Student: The target is a BRCT domain-containing protein from Ignavibacteria: MFSKIIKISLFLFFAASVTNFAQDKLGNDTVDNLVNKLKQKVLLNDTQVKEVTLILSKYSASEKDEVNNIEKKIKKLLDARQKIKFEIIKKDWLKEVIESLE

The starting binder is an antibody Fv, numbered sequentially along each chain: VH: QVQLVQSGAEVKKPGSSVKVSCKASGGDYYDIAVSWVRQAPGQGLEWMGGIIPVLDIPNYAQKFQGRVTITADESTSTAYMELSSLRSEDTAVYYCARRLRRRGRRRYTDIWGQGTMVTVSS VL: DIQMTQSPSTLSASVGDRVTITCRASQSISNKLAWYQQKPGKAPKLLIYKASNLESGVPSRFSGSGSGTEFTLTISSLQPDDFATYYCQQDDLSTGTFGGGTKVEIK

The two are predicted to dock like this:
């Protein structure tokens, strides 16, 4: 009934959506570099590295508040010692996130 | 087609202050960065300072630290630079330079105002 | 503050010449360098960002290279519209010292 038409429509929709996000999102190598820098500065564990990678993978040029959303999401992942470290370095690191979108 | 409109020319006395405005209009953009750059007659470009509005972090050239204040008002799309304790050496054209990002585009647009002449004379 | 040293300060050239302008930073700035063109009575215009990327609408005869402390702007074949003053800038988004400028004059 709907399998081939729906699959073709969903494929075209997903292809268009992926293209749009790729044009306004960070590349994978850039995300990895930013995450590794944060890992070193606040001592992220492997689970937190994966979670921050996902957060940065969704960062886009679509809204000006996206950087503030990244900050909030990262803080939710951190323990008390990591939060202290993050507060010291976050302005420099968030500036690099903004610059990396280019 | 965004446009930057700076406030008009000013003549100031030594020791006073000047506040120059820089309004963006003509599009759906947001600021990545705002910089203020001056140029004295016959001289090169001199960076005074800048701000990343979303992070609310101003940065000032050491030469101007303590005399310059740079702010941005998102609601009016207007950036400001205030320079205090004016001297004759502050006579220059003052440019605002803004890096504006259109929603959904990664690359910002670098746009400069036309400049504001500030003359400091006794 | 980072110091940017630009050379030469003045350069005489003819249409068709290959023009090279150099910029040196007092410490490493990675690729965070911009090049601007300025004509008399006009605001500067961005040509090159992140050392080597051509800004949209800038002719392909302009190119930038370098990283760290040494940077070069090249105009492969000078055109009449290219007689202007050129500035490098350490461009760290909200931070940026300019070089002293290079005036490119007709020979």
């Amino acid at each position: 009934m709907f399998s081939k038409i729906i699959k073709i429509s969903l494929f075209l929709f997903f292809a268009a959506s992926v293209t749009n996000f790729a044009q306004d999102k960070l590349g994978n190598d850039t995300v990895d570099n930013l995450v590794n820098k944060l890992k070193q500065k606040v001592l992220l564990n492997d689970t937190q590295v994966k979670e921050v990678t996902l957060i940065l993978s969704k960062y886009s040029a679509s809204e000006k508040d996206e950087v503030n959303n990244i900050e909030k999401k990262i803080k939710k992942l951190l323990d008390a010692r990591q939060k202290i470290k993050f507060e010291i370095i976050k302005k420099d690191w968030l500036k690099e996130v903004i610059e990396s979108l280019e | 087609q965004v446009q930057l409109v700076q406030s008009g020319a000013e003549v100031k006395k030594p020791g006073s202050s000047v506040k120059v405005s820089c309004k963006a209009s003509g599009g759906d953009y947001y600021d990545i960065a705002v910089s203020w750059v001056r140029q004295a007659p016959g001289q090169g470009l001199e960076w005074m300072g800048g701000i990343i509005p979303v992070l609310d972090i101003p940065n000032y050239a050491q030469k101007f630290q303590g005399r310059v204040t740079i702010t941005a008002d998102e609601s009016t799309s207007t950036a400001y630079m205030e320079l205090s304790s004016l001297r004759s050496e502050d006579t220059a054209v003052y440019y605002c330079a803004r890096r504006l990002r259109r929603r959904g585009r990664r690359r910002y647009t670098d746009i400069w105002g036309q400049g504001t002449m500030v003359t400091v004379s006794s | 503050d980072i110091q940017m040293t630009q050379s030469p300060s003045t350069l005489s050239a003819s249409v068709g010449d290959r023009v090279t302008i150099t910029c040196r930073a007092s410490q490493s700035i990675s690729n965070k360098l911009a090049w601007y063109q300025q004509k008399p009575g006009k605001a500067p215009k961005l040509l090159i960002y992140k050392a080597s990327n051509l800004e949209s609408g800038v002719p392909s005869r302009f190119s930038g290279s370098g990283s760290g402390t040494e940077f070069t702007l090249t105009i492969s074949s000078l055109q009449p519209d290219d007689f202007a003053t050129y500035y490098c800038q350490q461009d760290d988004l909200s931070t940026g010292t300019f070089g002293g400028g290079t005036k490119v004059e007709i020979k």

How does it sit?

Tutor: The structures and binding outcomes here are all computational estimates, with nothing measured. Heavy-chain I52, L55 and I57 in CDR-H2, along with light-chain L93, lie against a target helix bearing K91, L94, K95, I98 and E99. Heavy-chain Y30 and CDR-H3 meet the target's A61–K64 loop, and CDR-H3 also reaches target Q23–K25 and L101. Light-chain K32, K50 and D92 form salt bridges with target E99, E102 and K95, respectively.

Student: What does heavy-chain P58I/D110I do? Neither original residue has a steady target contact.

Tutor: This variant is superior by the score and becomes the incumbent, the design that later substitutions build on. Neither isoleucine engages the target. Heavy-chain D56 gains a backbone hydrogen bond to target K91 while CDR-H3 loses some contacts, so the benefit may be indirect, and neither substitution can be credited alone.

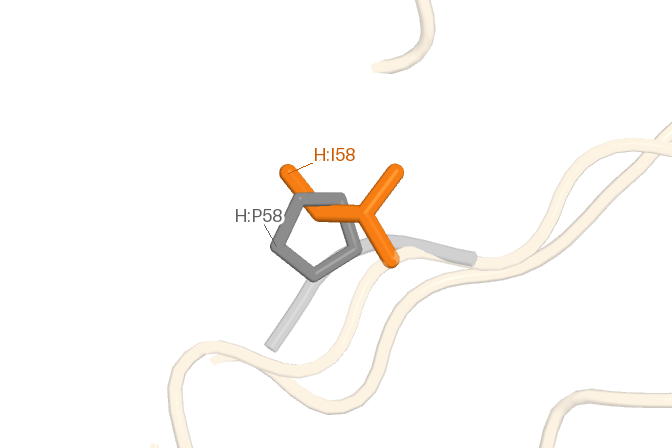
Heavy-chain P58I, with the old side chain gray and the new orange; target residues, blue in close-ups, are too distant to appear here. In every panel, a dashed line is a polar contact in that particular model; the discussion ignores those that don't recur across predictions.

Student: And heavy-chain L55G/Y108R? The leucine rests on target L94, K95 and I98, while the tyrosine grazes I98 and E99.

Tutor: The pair is predicted to diminish binding. The arginine forms a salt bridge with target E102, but the glycine only brushes K91. Losing the leucine's packing probably outweighs the new charge pair.

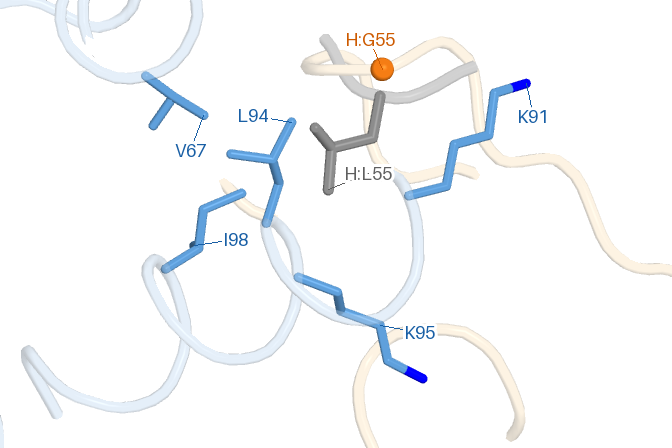
Heavy-chain L55G with target K91, L94, K95 and I98.

Student: What about heavy-chain Y30N/L55Y? Besides that leucine, it replaces a tyrosine that touches target E63 and K64 and hydrogen-bonds to the S62 backbone.

Tutor: It is far inferior by the score, and no reliable bound arrangement emerges. Tyrosine may be too bulky for the leucine's place, though the two effects cannot be separated.

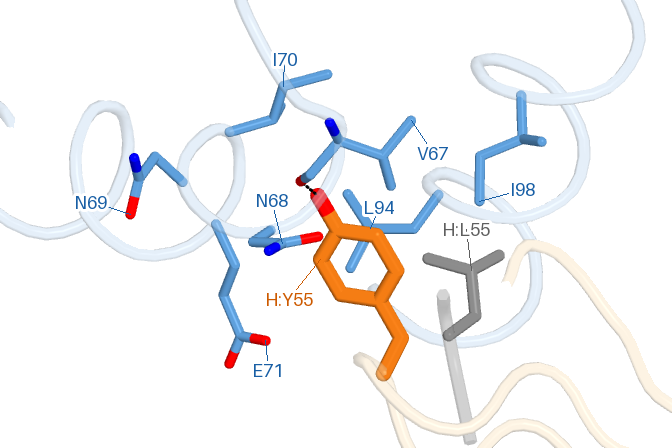
Heavy-chain L55Y among target V67, N68, E71, L94 and I98.

Student: Light-chain L93 lies against target K95, I98 and E99. How does L93H fare?

Tutor: It is predicted to diminish binding sharply, leaving the binder's placement uncertain. Leucine plausibly suits target I98 and the carbon stems of its charged neighbours better than a rigid, polar ring does.

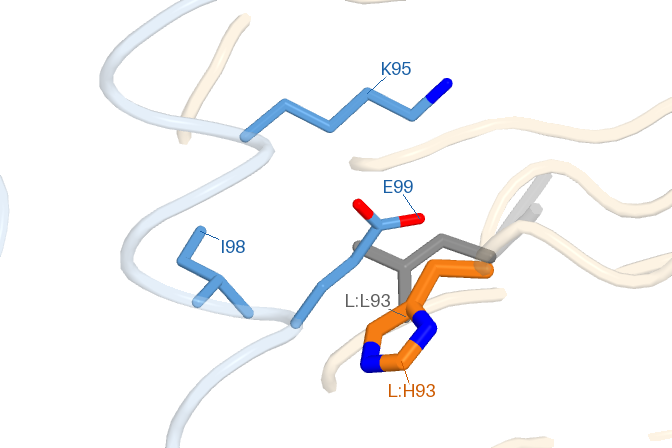
Light-chain L93H, overlaid on the earlier design's pose, with target K95, I98 and E99.

Student: Take heavy-chain I57P with light-chain K50N. The isoleucine contacts target K91 and K95; the lysine pairs with target E102 and hydrogen-bonds to the E99 backbone.

Tutor: By the score, this variant is greatly inferior, and its contacts cannot be trusted. Proline could distort CDR-H2, and asparagine cannot form the salt bridge. Either or both might be responsible.

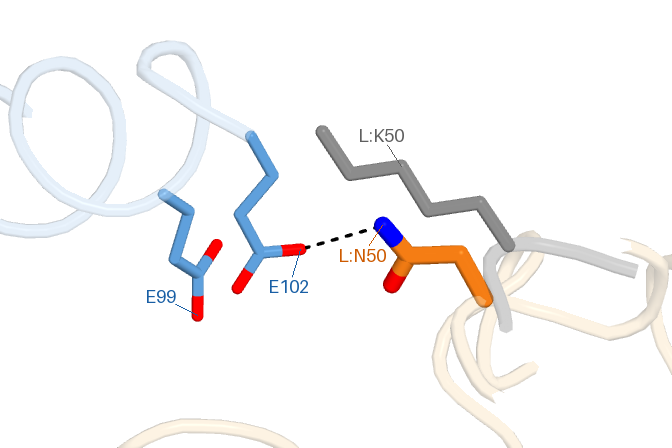
Light-chain K50N beside target E99 and E102.

Student: What if heavy-chain Y30G removes the ring lying along target S62, E63 and K64?

Tutor: Predicted binding is essentially unchanged, and the incumbent stays. Glycine makes no lasting contact, suggesting that the tyrosine contributes little despite touching the target.

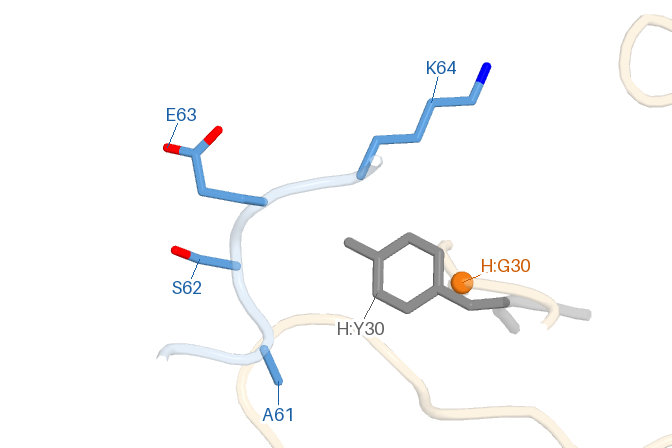
Heavy-chain Y30G beside target A61, S62, E63 and K64.

Student: How about heavy-chain L55S/D56T? The leucine covers target L94, K95 and I98, and the aspartate's backbone bonds to K91.

Tutor: Together they are predicted to diminish binding severely, with no dependable pose. Small, polar serine is probably a poor partner for that hydrophobic patch, although the threonine may share the blame.

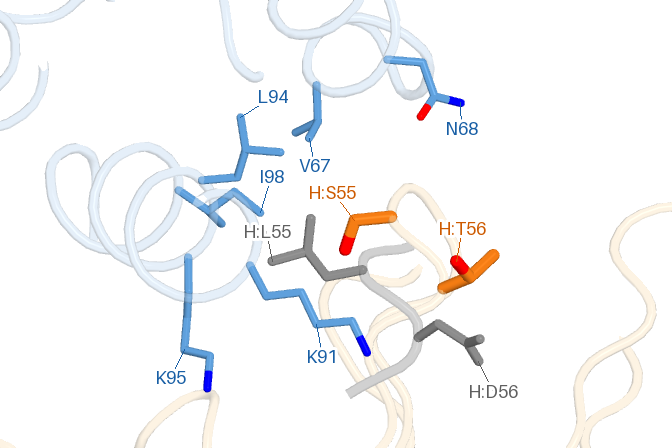
Heavy-chain L55S/D56T with target V67, K91, L94, K95 and I98.

Student: Heavy-chain V54 only skims target K64, N68 and I98. What happens with V54F?

Tutor: The variant is inferior by the score. Phenylalanine settles against target V67 and I98, but heavy-chain L55 loses its own contact with I98. The ring seems to compete with its neighbour for the same surface.

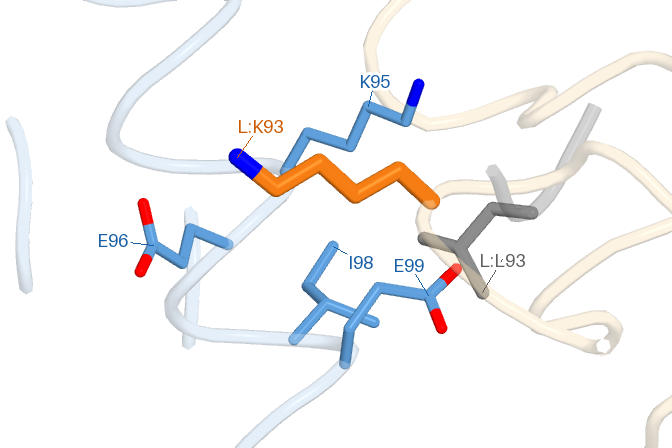
Heavy-chain V54F with target K64, V67, N68 and I98.

Student: And heavy-chain R106P? The arginine touches target Q23, D24 and E102, and its backbone bonds to D24.

Tutor: It comes out about level, so the incumbent is kept. Proline still rests on target Q23 and D24; the charge and that hydrogen bond appear dispensable in this design.

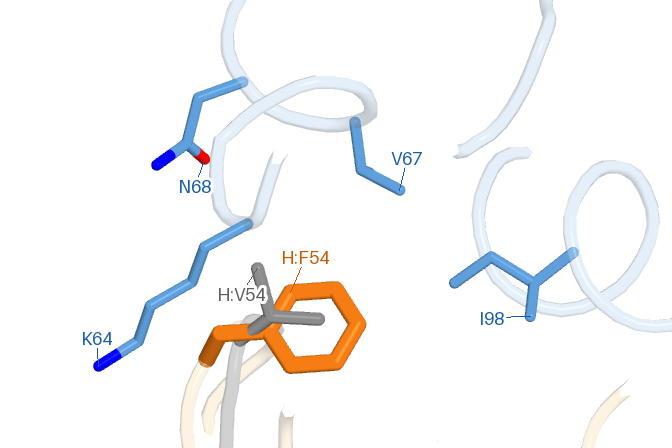
Heavy-chain R106P near target Q23 and D24, with the old binder overlaid on the new pose.

Student: Heavy-chain I52 leans on target K95. What does I52T do?

Tutor: It is predicted to diminish binding. Threonine has no steady contact, heavy-chain I57 leaves target K91, and heavy-chain E74 loses its salt bridge to target K64. The larger, nonpolar isoleucine may help seat this whole region.

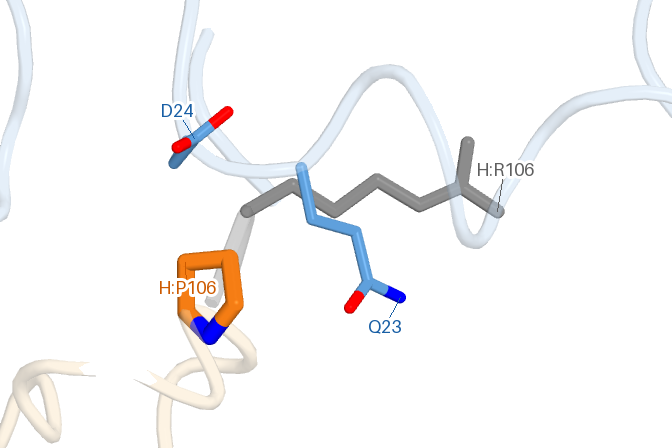
Heavy-chain I52T beside target K95.

Student: Light-chain S94 has no consistent target contact. What does S94D do?

Tutor: It is predicted to boost binding greatly, giving a new incumbent. The aspartate forms a salt bridge with target K95, and CDR-H3 gains hydrogen bonds to target Y59. Complementing the lysine's positive charge is the likeliest explanation.

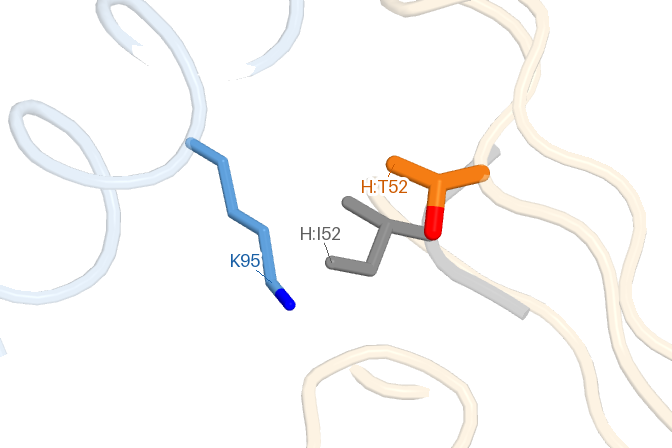

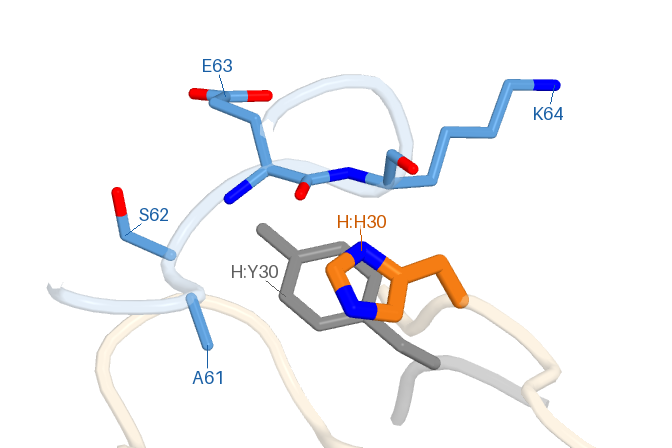

Student: What about heavy-chain D28N/R107G?

Tutor: Before that, the order needs correcting: heavy-chain Y30H comes between heavy-chain I52T and light-chain S94D, and is compared with the P58I/D110I incumbent. There the tyrosine touches target E63 and K64 and bonds to the S62 backbone. Predicted binding hardly moves, so Y30H is not carried forward. Histidine keeps the packing and bonds to the target K64 backbone instead, again suggesting a tolerant position. Light-chain S94D, with its salt bridge to target K95, is the substitution we build on.

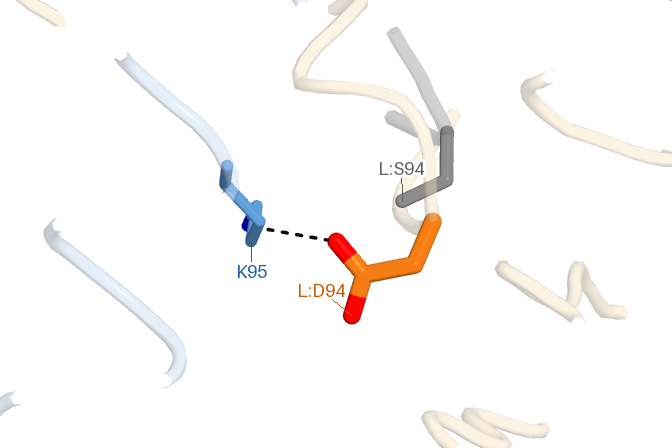
Light-chain S94D beside target K95.

Student: Back to heavy-chain D28N/R107G, then. The aspartate has no steady contact, and the arginine just brushes target D24 and L101.

Tutor: Superior by the score, this variant becomes the incumbent. The asparagine stays unengaged, while the glycine makes a backbone-to-backbone hydrogen bond with target L101. Heavy-chain R99 and R101 gain salt bridges to target E102. Glycine may let CDR-H3 settle closer, though its effect is not isolated.

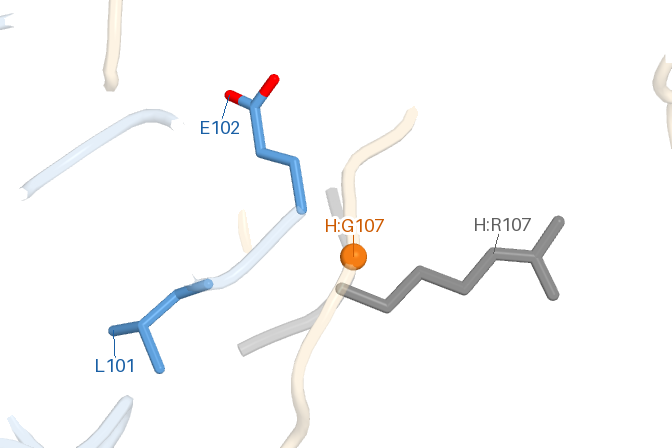
Heavy-chain R107G with target L101 and E102.

Student: Heavy-chain L55 now touches target V67 as well as L94, K95 and I98. How does L55E fare?

Tutor: It is predicted to diminish binding steeply. Of that packing, glutamate keeps only target L94, and its negative charge sits near target E71. Lost hydrophobic contact and repulsion probably both contribute.

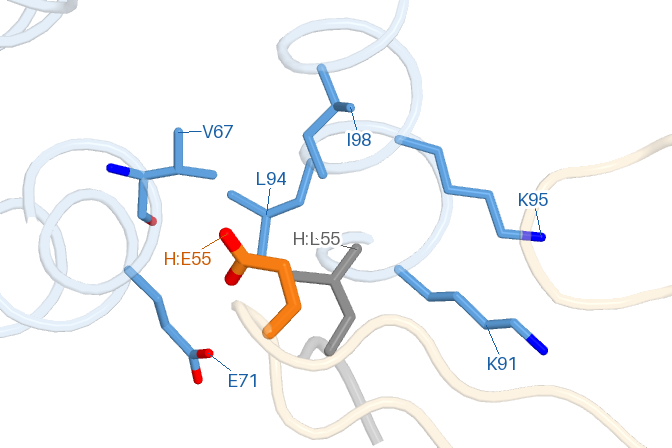
Heavy-chain L55E among target V67, E71, L94, K95 and I98.

Student: Consider heavy-chain R101Y/R105Y. The first arginine touches target A61 and L101, bonds to the I98 backbone and pairs with E102; the second grazes target D24 and A61.

Tutor: That variant is far inferior by the score. Heavy-chain Y101 lies on target D24, A61 and S62, while heavy-chain Y105 scarcely reaches target Q23. Heavy-chain G104 also loses its bond to target A61. Giving up the salt bridge may unseat the loop, but either substitution could contribute.

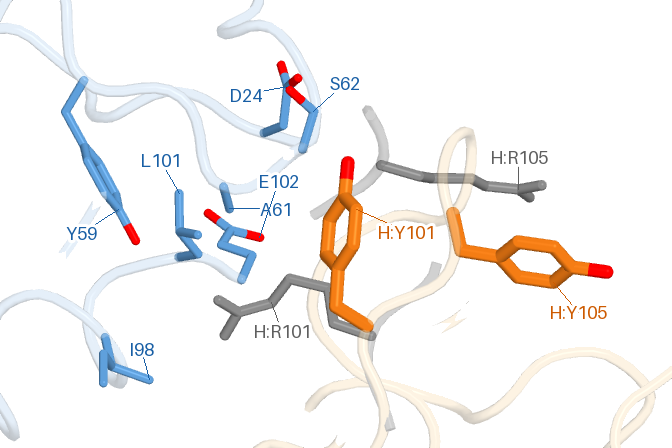
Heavy-chain R101Y/R105Y with target D24, A61, S62, I98, L101 and E102.

Student: Heavy-chain D31 has no lasting target contact. What about D31T?

Tutor: It is predicted to boost binding and joins the incumbent. Threonine makes no steady contact either, so the contacts do not explain the gain.

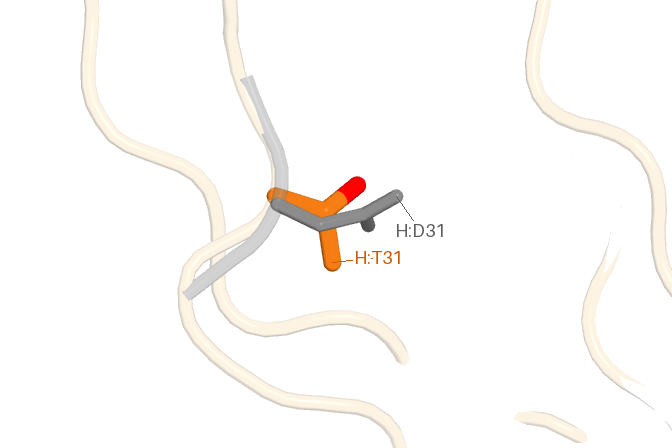
Heavy-chain D31T, with no target residue near enough to draw.

Student: Heavy-chain G104 bonds backbone to backbone with target A61. What about G104D?

Tutor: By the score it is much inferior. The aspartate's backbone bonds to target E63 instead, and heavy-chain Y30 loses contact with target A61 and E63. Glycine probably permits a close approach or loop shape that aspartate disfavors.

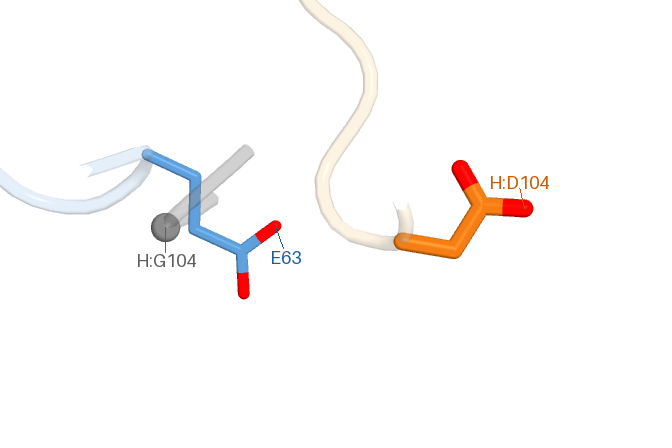
Heavy-chain G104D near target E63, with the old binder overlaid on the new pose.

Student: Which design is best overall?

Tutor: The incumbent carrying heavy-chain D28N/D31T/P58I/R107G/D110I and light-chain S94D, which is far superior to the start by the score: VH: QVQLVQSGAEVKKPGSSVKVSCKASGGNYYTIAVSWVRQAPGQGLEWMGGIIPVLDIINYAQKFQGRVTITADESTSTAYMELSSLRSEDTAVYYCARRLRRRGRRGYTIIWGQGTMVTVSS VL: DIQMTQSPSTLSASVGDRVTITCRASQSISNKLAWYQQKPGKAPKLLIYKASNLESGVPSRFSGSGSGTEFTLTISSLQPDDFATYYCQQDDLDTGTFGGGTKVEIK

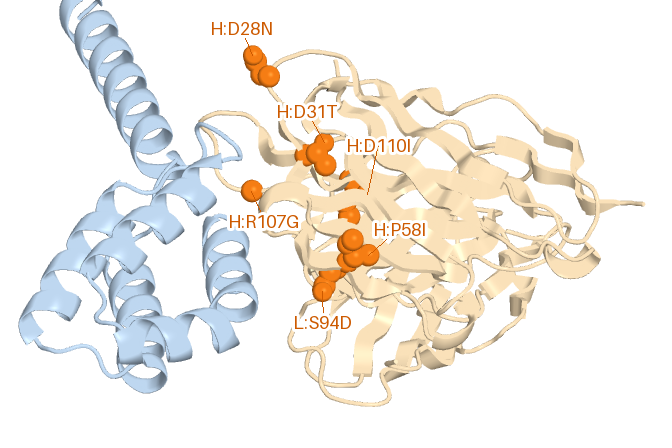
The whole final complex, with the target pale blue, the binder pale orange and the substituted side chains as orange spheres.

Student: So what does this target want from a binder?

Tutor: The predictions favor aliphatic side chains against the target helix around K95 and I98: isoleucine at heavy-chain 52, and leucine at heavy-chain 55 and light-chain 93. They strongly favor aspartate at light-chain 94, facing target K95. In CDR-H3 they favor glycine at heavy-chain 104 and, on evidence from paired substitutions, glycine at 107 and arginine at 101, meeting target L101 and E102. Heavy-chain 30 and 106 appear more forgiving.

They disfavor polar or charged replacements at those aliphatic positions, especially an acid near target E71, as well as a bulky ring at heavy-chain 54 and aspartate at heavy-chain 104.